# Side-chain swaps in a minibinder against a Campylobacter OmpA family protein

The target was an OmpA family protein from Campylobacter ureolyticus, possibly a single domain of it.

Target sequence: MKTKKTQSIELSSDFLFKFASANLSQNGKNEISNLVNKFGKENIKDILVVGHTDLIGSDESNLILSQKRANSVKNEFVKNGISSSKITTKGAGESEPVKECDSSLAKNKLIECLAPNRRVNVDITTY

Starting binder sequence: NPSPKKLKELMEESDSKALAYIFQVKEIMSKEERKKFAEEVFDLKESDDDDQYENLKSLFLED

Predicted structure:
Amino acid sequence: MKTKKTQSIELSSDFLFKFASANLSQNGKNEISNLVNKFGKENIKDILVVGHTDLIGSDESNLILSQKRANSVKNEFVKNGISSSKITTKGAGESEPVKECDSSLAKNKLIECLAPNRRVNVDITTY
Amino acid sequence: NPSPKKLKELMEESDSKALAYIFQVKEIMSKEERKKFAEEVFDLKESDDDDQYENLKSLFLED
């Protein structure tokens, strides 16, 4: 029996989803399929999906969007043959930034600076 | 010069460009004008994405 391993994958929400939506783009669907193929569905023990946003918009809207996005990713894993019981989702909204940006930047520069925060983190644990 | 069709195009092209355009619109429009603008953008899309509509409305109406 191999030692259990967890790999953390950060995926760009701009790549995975349609704008301001929890609906996966075709790129997003392809990416989830690629992850299942890479790890092998029989080798996947647990998946944790955490949705994150930047600080643009309200805290409440960002929490709701991030949770719905995490759920959409879970549903796509299920479509690829992963049991829903193996998958946990969480919406973190804007509460867990990985990048801090100067609020005095011009708006277009600020939006680009915040891009790393617009992400979904996928922790895949294999047997 | 703001155009709902242009924003719809940007939303399919680049999230960063779409957001920047929204902020430009907010600089020149009242809240009532922004609300109508957001409704026109959503009317140009399939109406079954209620979450996208609420998020667009929030972006236009919140400071």
């Amino acid at each position: 029996m191999k030692t259990k391993k967890t790999q953390s994958i950060e995926l760009s929400s701009d790549f995975l989803f349609k704008f301001a939506s929890a609906n996966l783009s075709q790129n997003g669907k392809n990416e989830i399929s690629n992850l299942v193929n890479k790890f092998g569905k029989e080798n996947i023990k647990d998946i944790l999906v955490v949705g994150h946003t930047d600080l643009i918009g309200s805290d409440e809207s960002n929490l709701i969007l991030s949770q719905k996005r995490a759920n959409s990713v879970k549903n796509e894993f299920v479509k690829n043959g992963i049991s829903s019981s193996k998958i946990t989702t969480k919406g973190a909204g804007e509460s867990e930034p990985v990048k801090e940006c100067d609020s005095s930047l011009a708006k277009n520069k600020l939006i680009e600076c915040l891009a790393p925060n617009r992400r979904v983190n996928v922790d895949i644990t294999t047997y | 010069n703001p155009s709902p069709k242009k924003l719809k195009e940007l939303m399919e092209e680049s999230d960063s460009k779409a957001l920047a355009y929204i902020f430009q619109v907010k600089e020149i429009m009242s809240k009532e004008e922004r609300k109508k603008f957001a409704e026109e953008v959503f009317d140009l899309k399939e109406s079954d994405d209620d979450d996208q509509y609420e998020n667009l409305k929030s972006l236009f109406l919140e400071d």

All structures and outcomes below were predicted by computation, and none was measured in an experiment.

## Round 1: Q24E

The swap Q24E left the ranking about level, so the starting design remained the parent, the base for further swaps. Neither glutamine nor glutamate at this helix 2 position made lasting contact with the target.

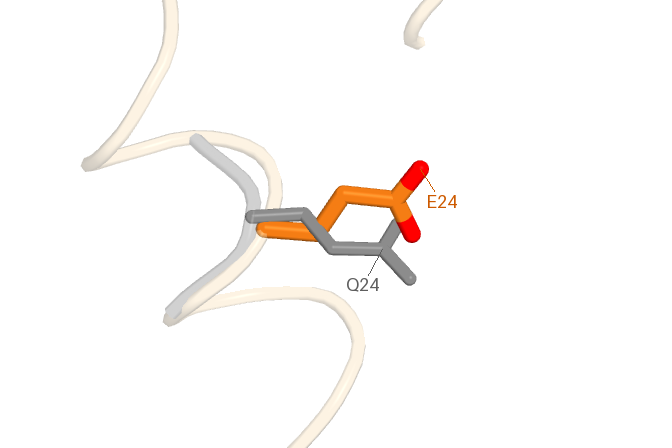
Q24E, with the old side chain gray and the new one orange; target residues, blue in close-ups, are too distant to appear here. Only one of the repeated predictions is pictured each time, with dashes for its possible hydrogen bonds; a bond that most other predictions lack is treated as absent in the text.

## Round 2: K45L and E62N

Together, K45L and E62N ranked better and were carried forward. Position 45, in helix 3, stayed off the target. The binder's loop residue Glu62 had made no stable contact, while Asn62 just grazed target Ser58. So faint a touch hardly explained the gain, and neither swap could be credited alone.

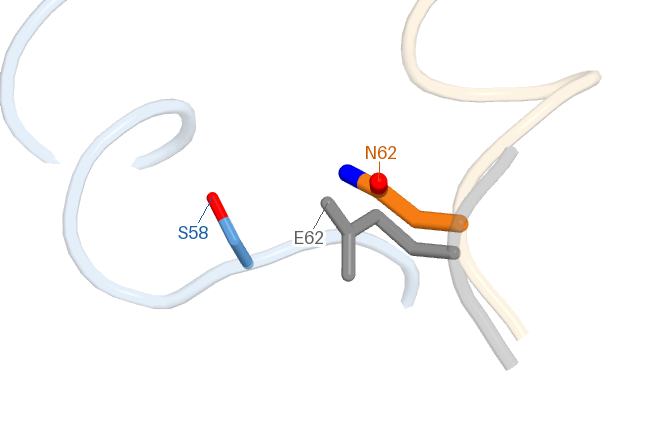
E62N beside target Ser58.

## Round 3: L19F and D49Y

L19F with D49Y was strongly disfavored by the calculation. In the parent, Leu19 in helix 2 lay against target Ile56 and Ile111, and the loop residue Asp49 hydrogen-bonded to target Ser21 and Asn23. The variant could not be placed reliably. Either ring may have been too bulky, or the aspartate's bonds may have been missed.

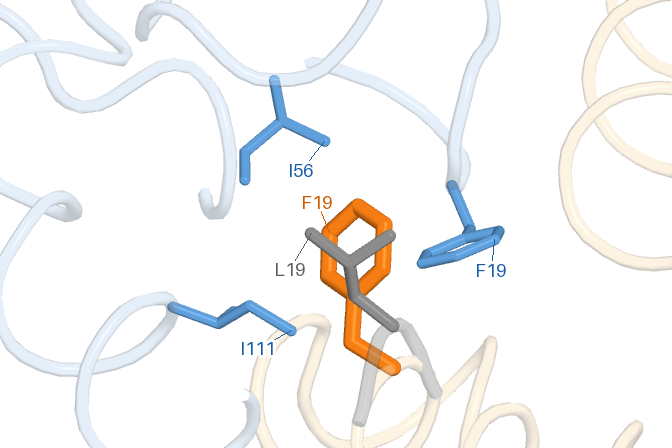
L19F among target Phe19, Ile56 and Ile111.

## Round 4: F23W and L56Q

The pair F23W and L56Q came out far behind in the prediction. Binder Phe23, in helix 2, had rested on target Ile56, Lys107 and Ile111, while binder Leu56, in helix 4, brushed target Phe19. No dependable complex emerged, perhaps because tryptophan crowded its site or polar glutamine disturbed the binder's own packing.

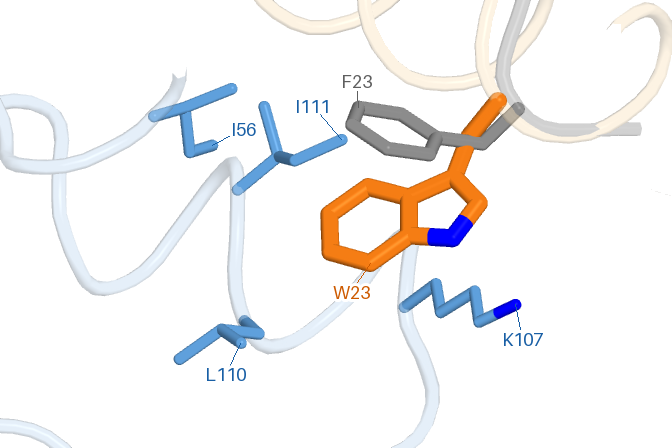
F23W with target Ile56, Lys107, Leu110 and Ile111.

## Round 5: M11F and L59A

Combining M11F and L59A gave a design far inferior by the score. Binder Met11 (helix 1) and Leu59 (helix 4) had both pressed against target Phe19. Enlarging one and shortening the other plausibly spoiled the fit around that ring, though the variant's placement was too uncertain to tell.

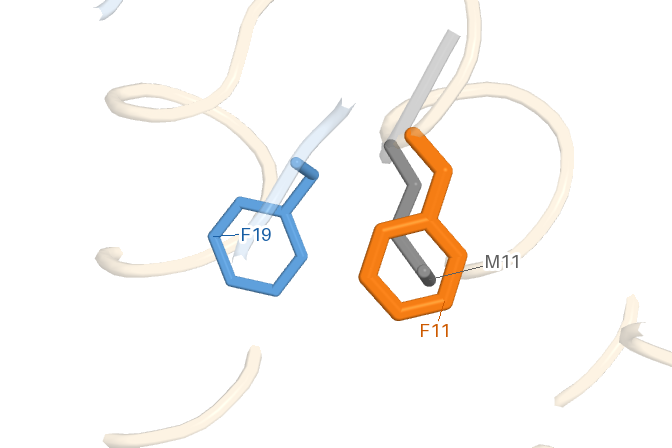
M11F next to target Phe19.

## Round 6: L19M and F23R

With L19M and F23R, the design ranked far worse. Both original side chains had covered target Ile56 and Ile111, and the variant found no convincing position. Arginine probably suited that greasy patch poorly, especially beside the target's positive Lys107, but its effect was not separated from the methionine's.

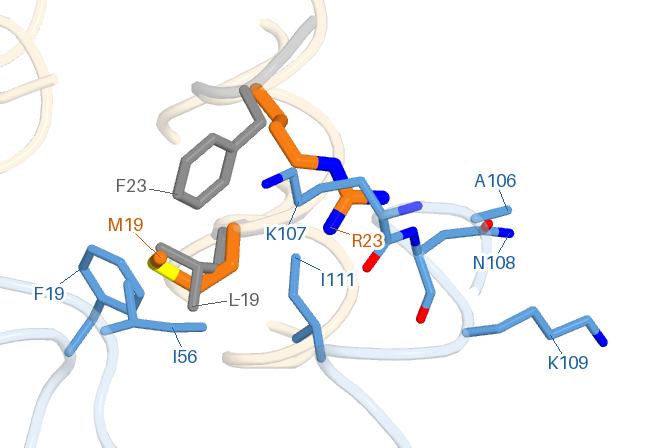
L19M and F23R, overlaid on the parent's pose, near target Phe19, Ile56, Lys107 and Ile111.

## Round 7: S58D

The modelled interface improved with S58D, and this variant became the parent. The binder's serine, in helix 4, had only skimmed target Ser61. Aspartate packed against that residue and hydrogen-bonded to it, and also bonded to the side chain and backbone of target Ser58. A carboxylate accepts hydrogen bonds well from hydroxyls and backbone amides, which likely explained the gain.

Elsewhere, binder Gln52 and Asn62 settled against target Ala20 and Ser58, respectively, while binder Ser16 lost its bond to target Arg118 and binder Ala20 left target Asn108.

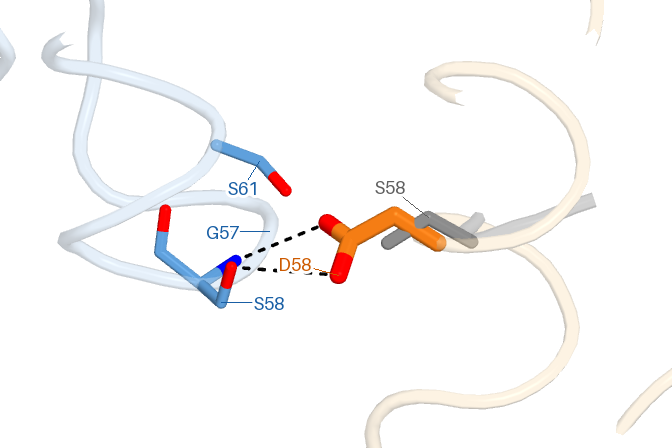
S58D with target Gly57, Ser58 and Ser61.

## Round 8: F23L and N55E

F23L plus N55E made the modelled interface deteriorate sharply. Leucine kept the phenylalanine's packing partners. In helix 4, binder Asn55 had hydrogen-bonded to the backbone of target Ala20; Glu55 instead bonded to target Ser61 and lay against target Ala20 and Leu65. Binder Asp58 lost its own bond to that serine. These shifts suggested that glutamate disrupted the polar network, although leucine may have contributed.

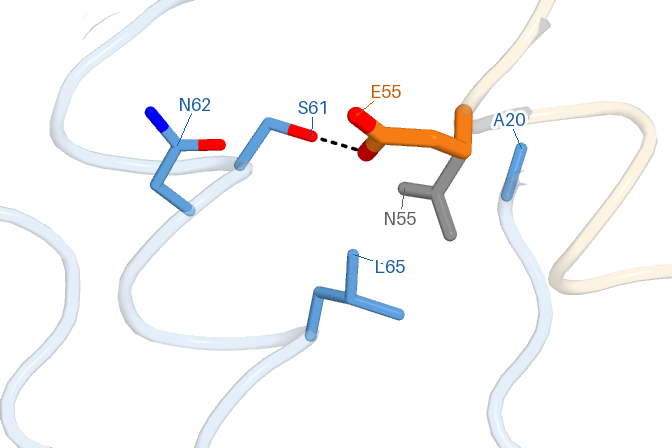
N55E among target Ala20, Ser61, Asn62 and Leu65.

## Round 9: A18F and D58Y

The calculation heavily disfavored A18F with D58Y. Binder Ala18, in helix 2, had sat against target Phe19, and binder Asp58 had bonded to target Ser58 and Ser61. The variant had no trustworthy placement, possibly through crowding at position 18, loss of the carboxylate, or both.

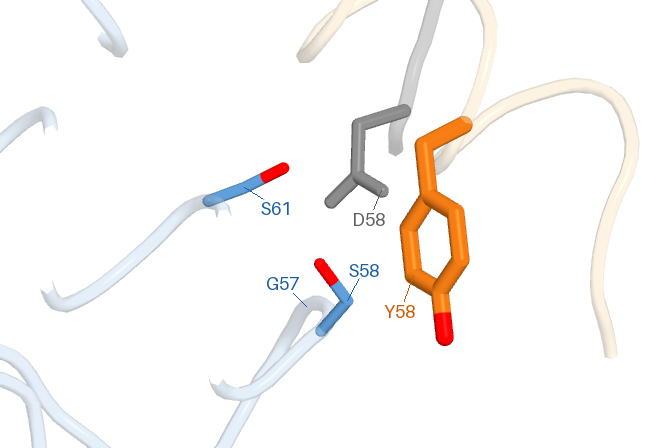
D58Y near target Gly57, Ser58 and Ser61.

## Round 10: D15N and D58T

D15N and D58T together ranked worse than the parent. In helix 2, binder Asn15 kept the aspartate's packing on target Asp14 and Phe19 while removing a close pairing of negative charges. Binder Thr58, however, no longer held the target serines, a loss that may have outweighed any relief.

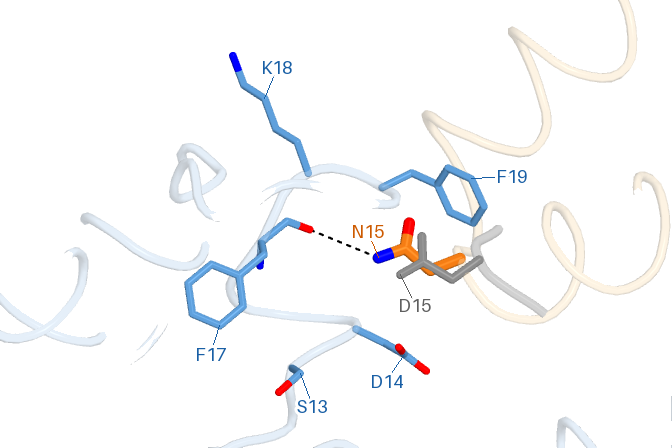
D15N with target Asp14, Lys18 and Phe19.

## Round 11: S16F and D58T

Pairing S16F with D58T was much inferior by the score. Binder Ser16, in helix 2, had lightly touched target Ile111 and Arg118, whereas phenylalanine spread across target Asn108, Ile111 and Glu112. Threonine again lost the aspartate's hydrogen bonds. The added packing did not rescue the design and may itself have been unfavorable.

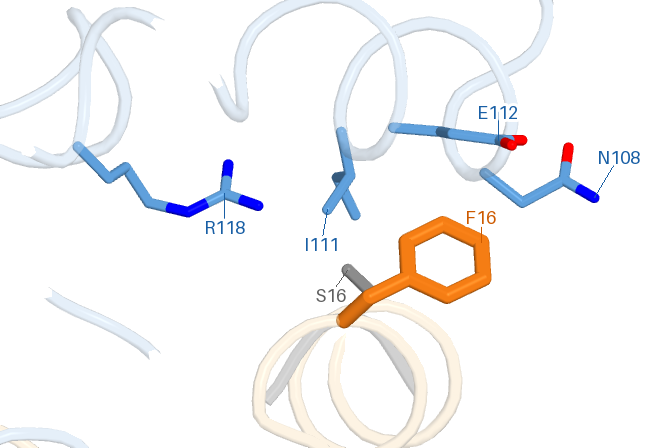
S16F among target Asn108, Ile111, Glu112 and Arg118.

## Round 12: D15N and N62E

The variant carrying D15N and N62E came out behind in the prediction. Binder Asn15 again kept its packing partners. Binder Asn62 had leaned on target Ser58, but glutamate only grazed it and neighboring Gly57, and binder Asp58 lost its bonds to that serine. A second carboxylate may have unsettled this spot, though D15N could have shared the blame.

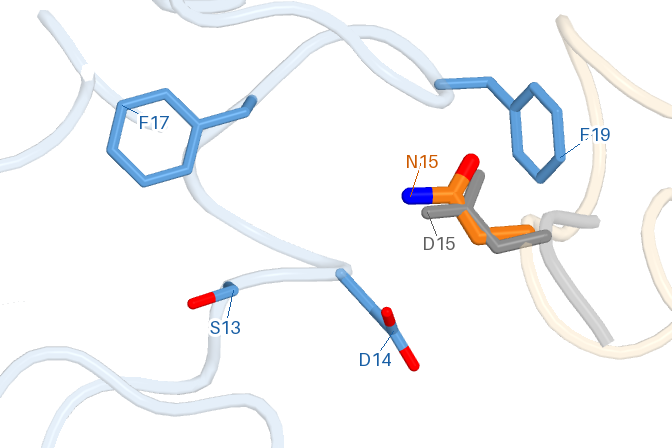
D15N beside target Ser13, Asp14, Phe17 and Phe19.

## Round 13: F23M and Q24E

F23M with Q24E was far superior by the score, and both swaps passed into the parent. Binder Met23 kept the ring's contacts with target Ile56 and Ile111 but not Lys107. Binder Ser16 regained its bond to target Arg118 and met target Glu112, while binder Leu19 also reached the arginine.

Binder Glu24 stayed off the target and had been neutral alone in round 1, so methionine was the likelier cause. Its flexibility may have let helix 2 seat more closely.

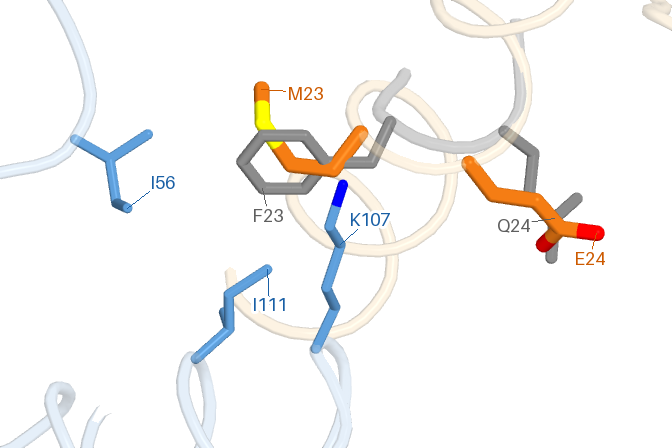
F23M and Q24E with target Ile56, Lys107 and Ile111.

## Round 14: L19W

On its own, L19W ranked far worse. The leucine had nestled among target Phe19, Ile111 and Arg118, and with tryptophan no credible complex was predicted. The site was probably too tight for an indole ring.

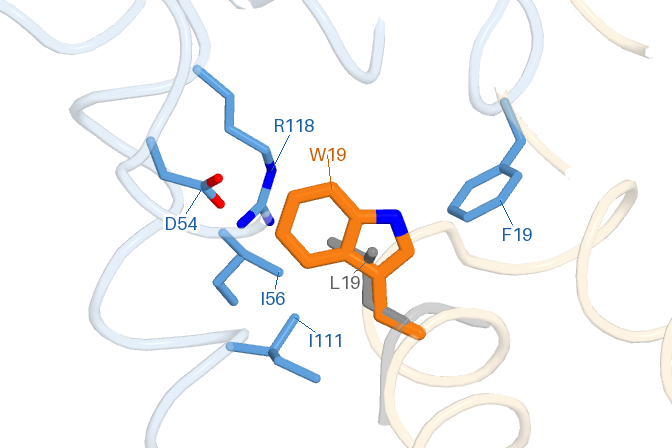
L19W amid target Phe19, Asp54, Ile56, Ile111 and Arg118.

## Round 15: L44A

L44A was disfavored by the calculation. Neither residue at this helix 3 position engaged the target, yet binder Met23 traded target Ile56 for Lys107, and binder Ser16 left target Glu112. The leucine may have supported helix 2 from within the binder.

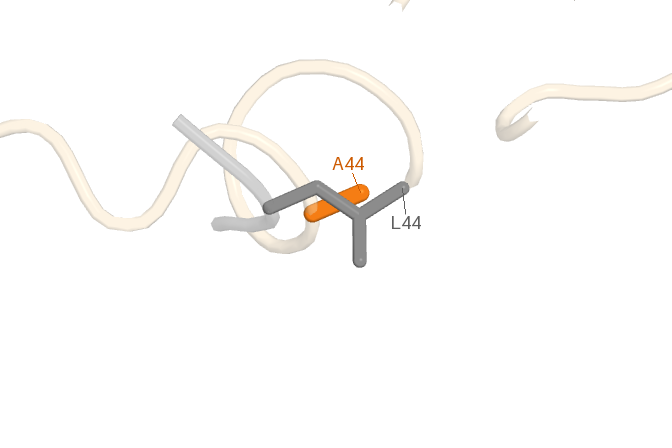
L44A, with no target residue near enough to be drawn.

## Round 16: L56G

After L56G, the modelled interface deteriorated severely, leaving the binder's position unresolved. The leucine's glancing contact with target Phe19 seemed too small to explain this. Glycine favors helices poorly and leaves a cavity, so it may have weakened the fold around helix 4.

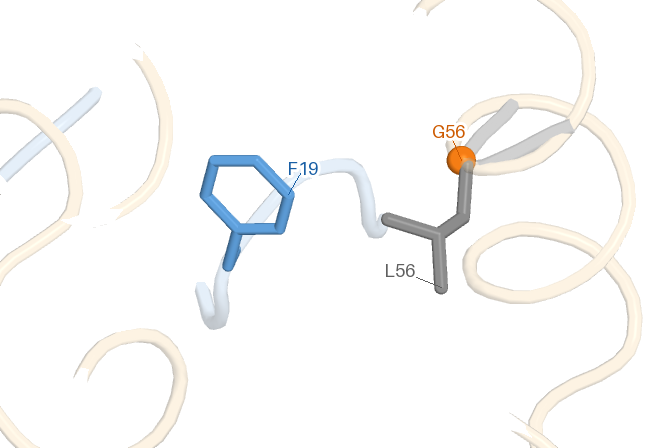
L56G near target Phe19.

## Round 17: Q52W

The prediction put Q52W far behind the parent. Binder Gln52, in helix 4, had hydrogen-bonded to the backbone of target Phe19 and lain along target Ala20 and Ser21. The variant could not be positioned with confidence, suggesting that a bulky ring could not replace the slender amide.

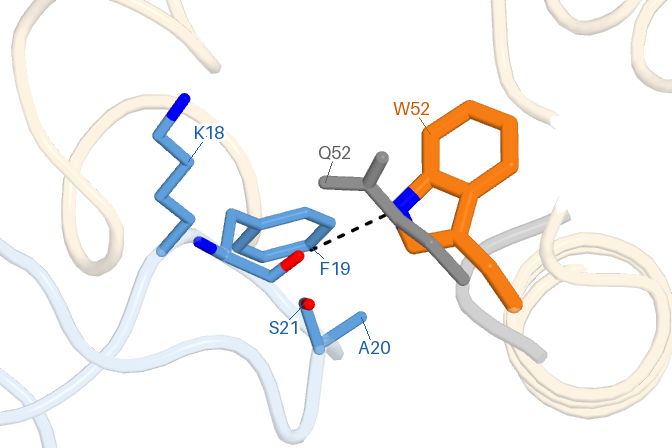
Q52W with target Lys18, Phe19, Ala20 and Ser21.

## Round 18: D43K and E54F

D43K combined with E54F ranked worse, and the parent was kept. Position 43, in helix 3, remained clear of the target. In helix 4, binder Phe54 reached target Ser61 where glutamate had made no lasting contact. Binder Met23 picked up target Lys107, and binder Ser16 lost target Glu112. These contacts did not clearly explain the decline.

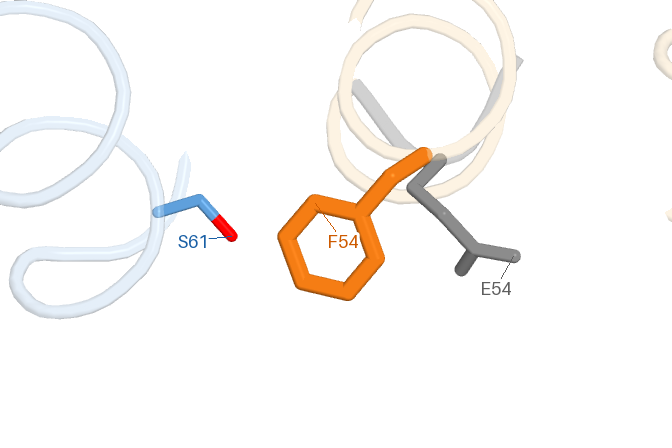
E54F beside target Ser61.

## The final design and what the target wants

The best design came from round 13. It carried F23M, Q24E, K45L, S58D and E62N, and ranked far better than the start.

Final binder sequence: NPSPKKLKELMEESDSKALAYIMEVKEIMSKEERKKFAEEVFDLLESDDDDQYENLKDLFLND

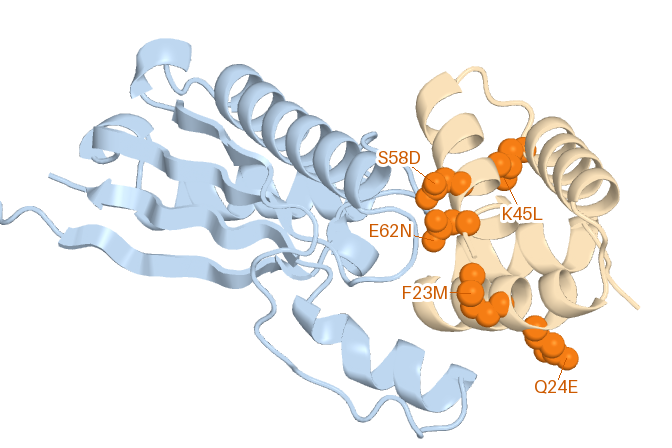
The final complex, with the target pale blue, the binder pale orange and side chains that differ from the start as orange spheres.

The predictions favored a mostly aliphatic cradle for target Phe19, built from binder Met11, Ala18, Leu19, Ile22 and Leu59. Over target Ile56 and Ile111, the best design placed flexible Met23.

Around this core, the favored design used well-placed polar groups. Binder Asp58, the only swap to improve the ranking by itself, bonded to target Ser58 and Ser61, with neutral binder Asn62 alongside. The amides of binder Gln52 and Asn55 held the target backbone at Phe19 and Ala20. Binder Asp49 bonded to target Ser21 and Asn23, and binder Ser16 to target Arg118. Binder Glu27 and Asp51 formed salt bridges with target Lys107 and Lys68, respectively, though neither was varied.

The predictions argued against tryptophan at binder positions 19 and 52, and against trimming binder Leu44 or Leu56, however little they touched the target. Every variant that introduced an aromatic ring or replaced binder Asp15 or Asp58 also fell behind, although most carried two swaps, which left individual blame uncertain.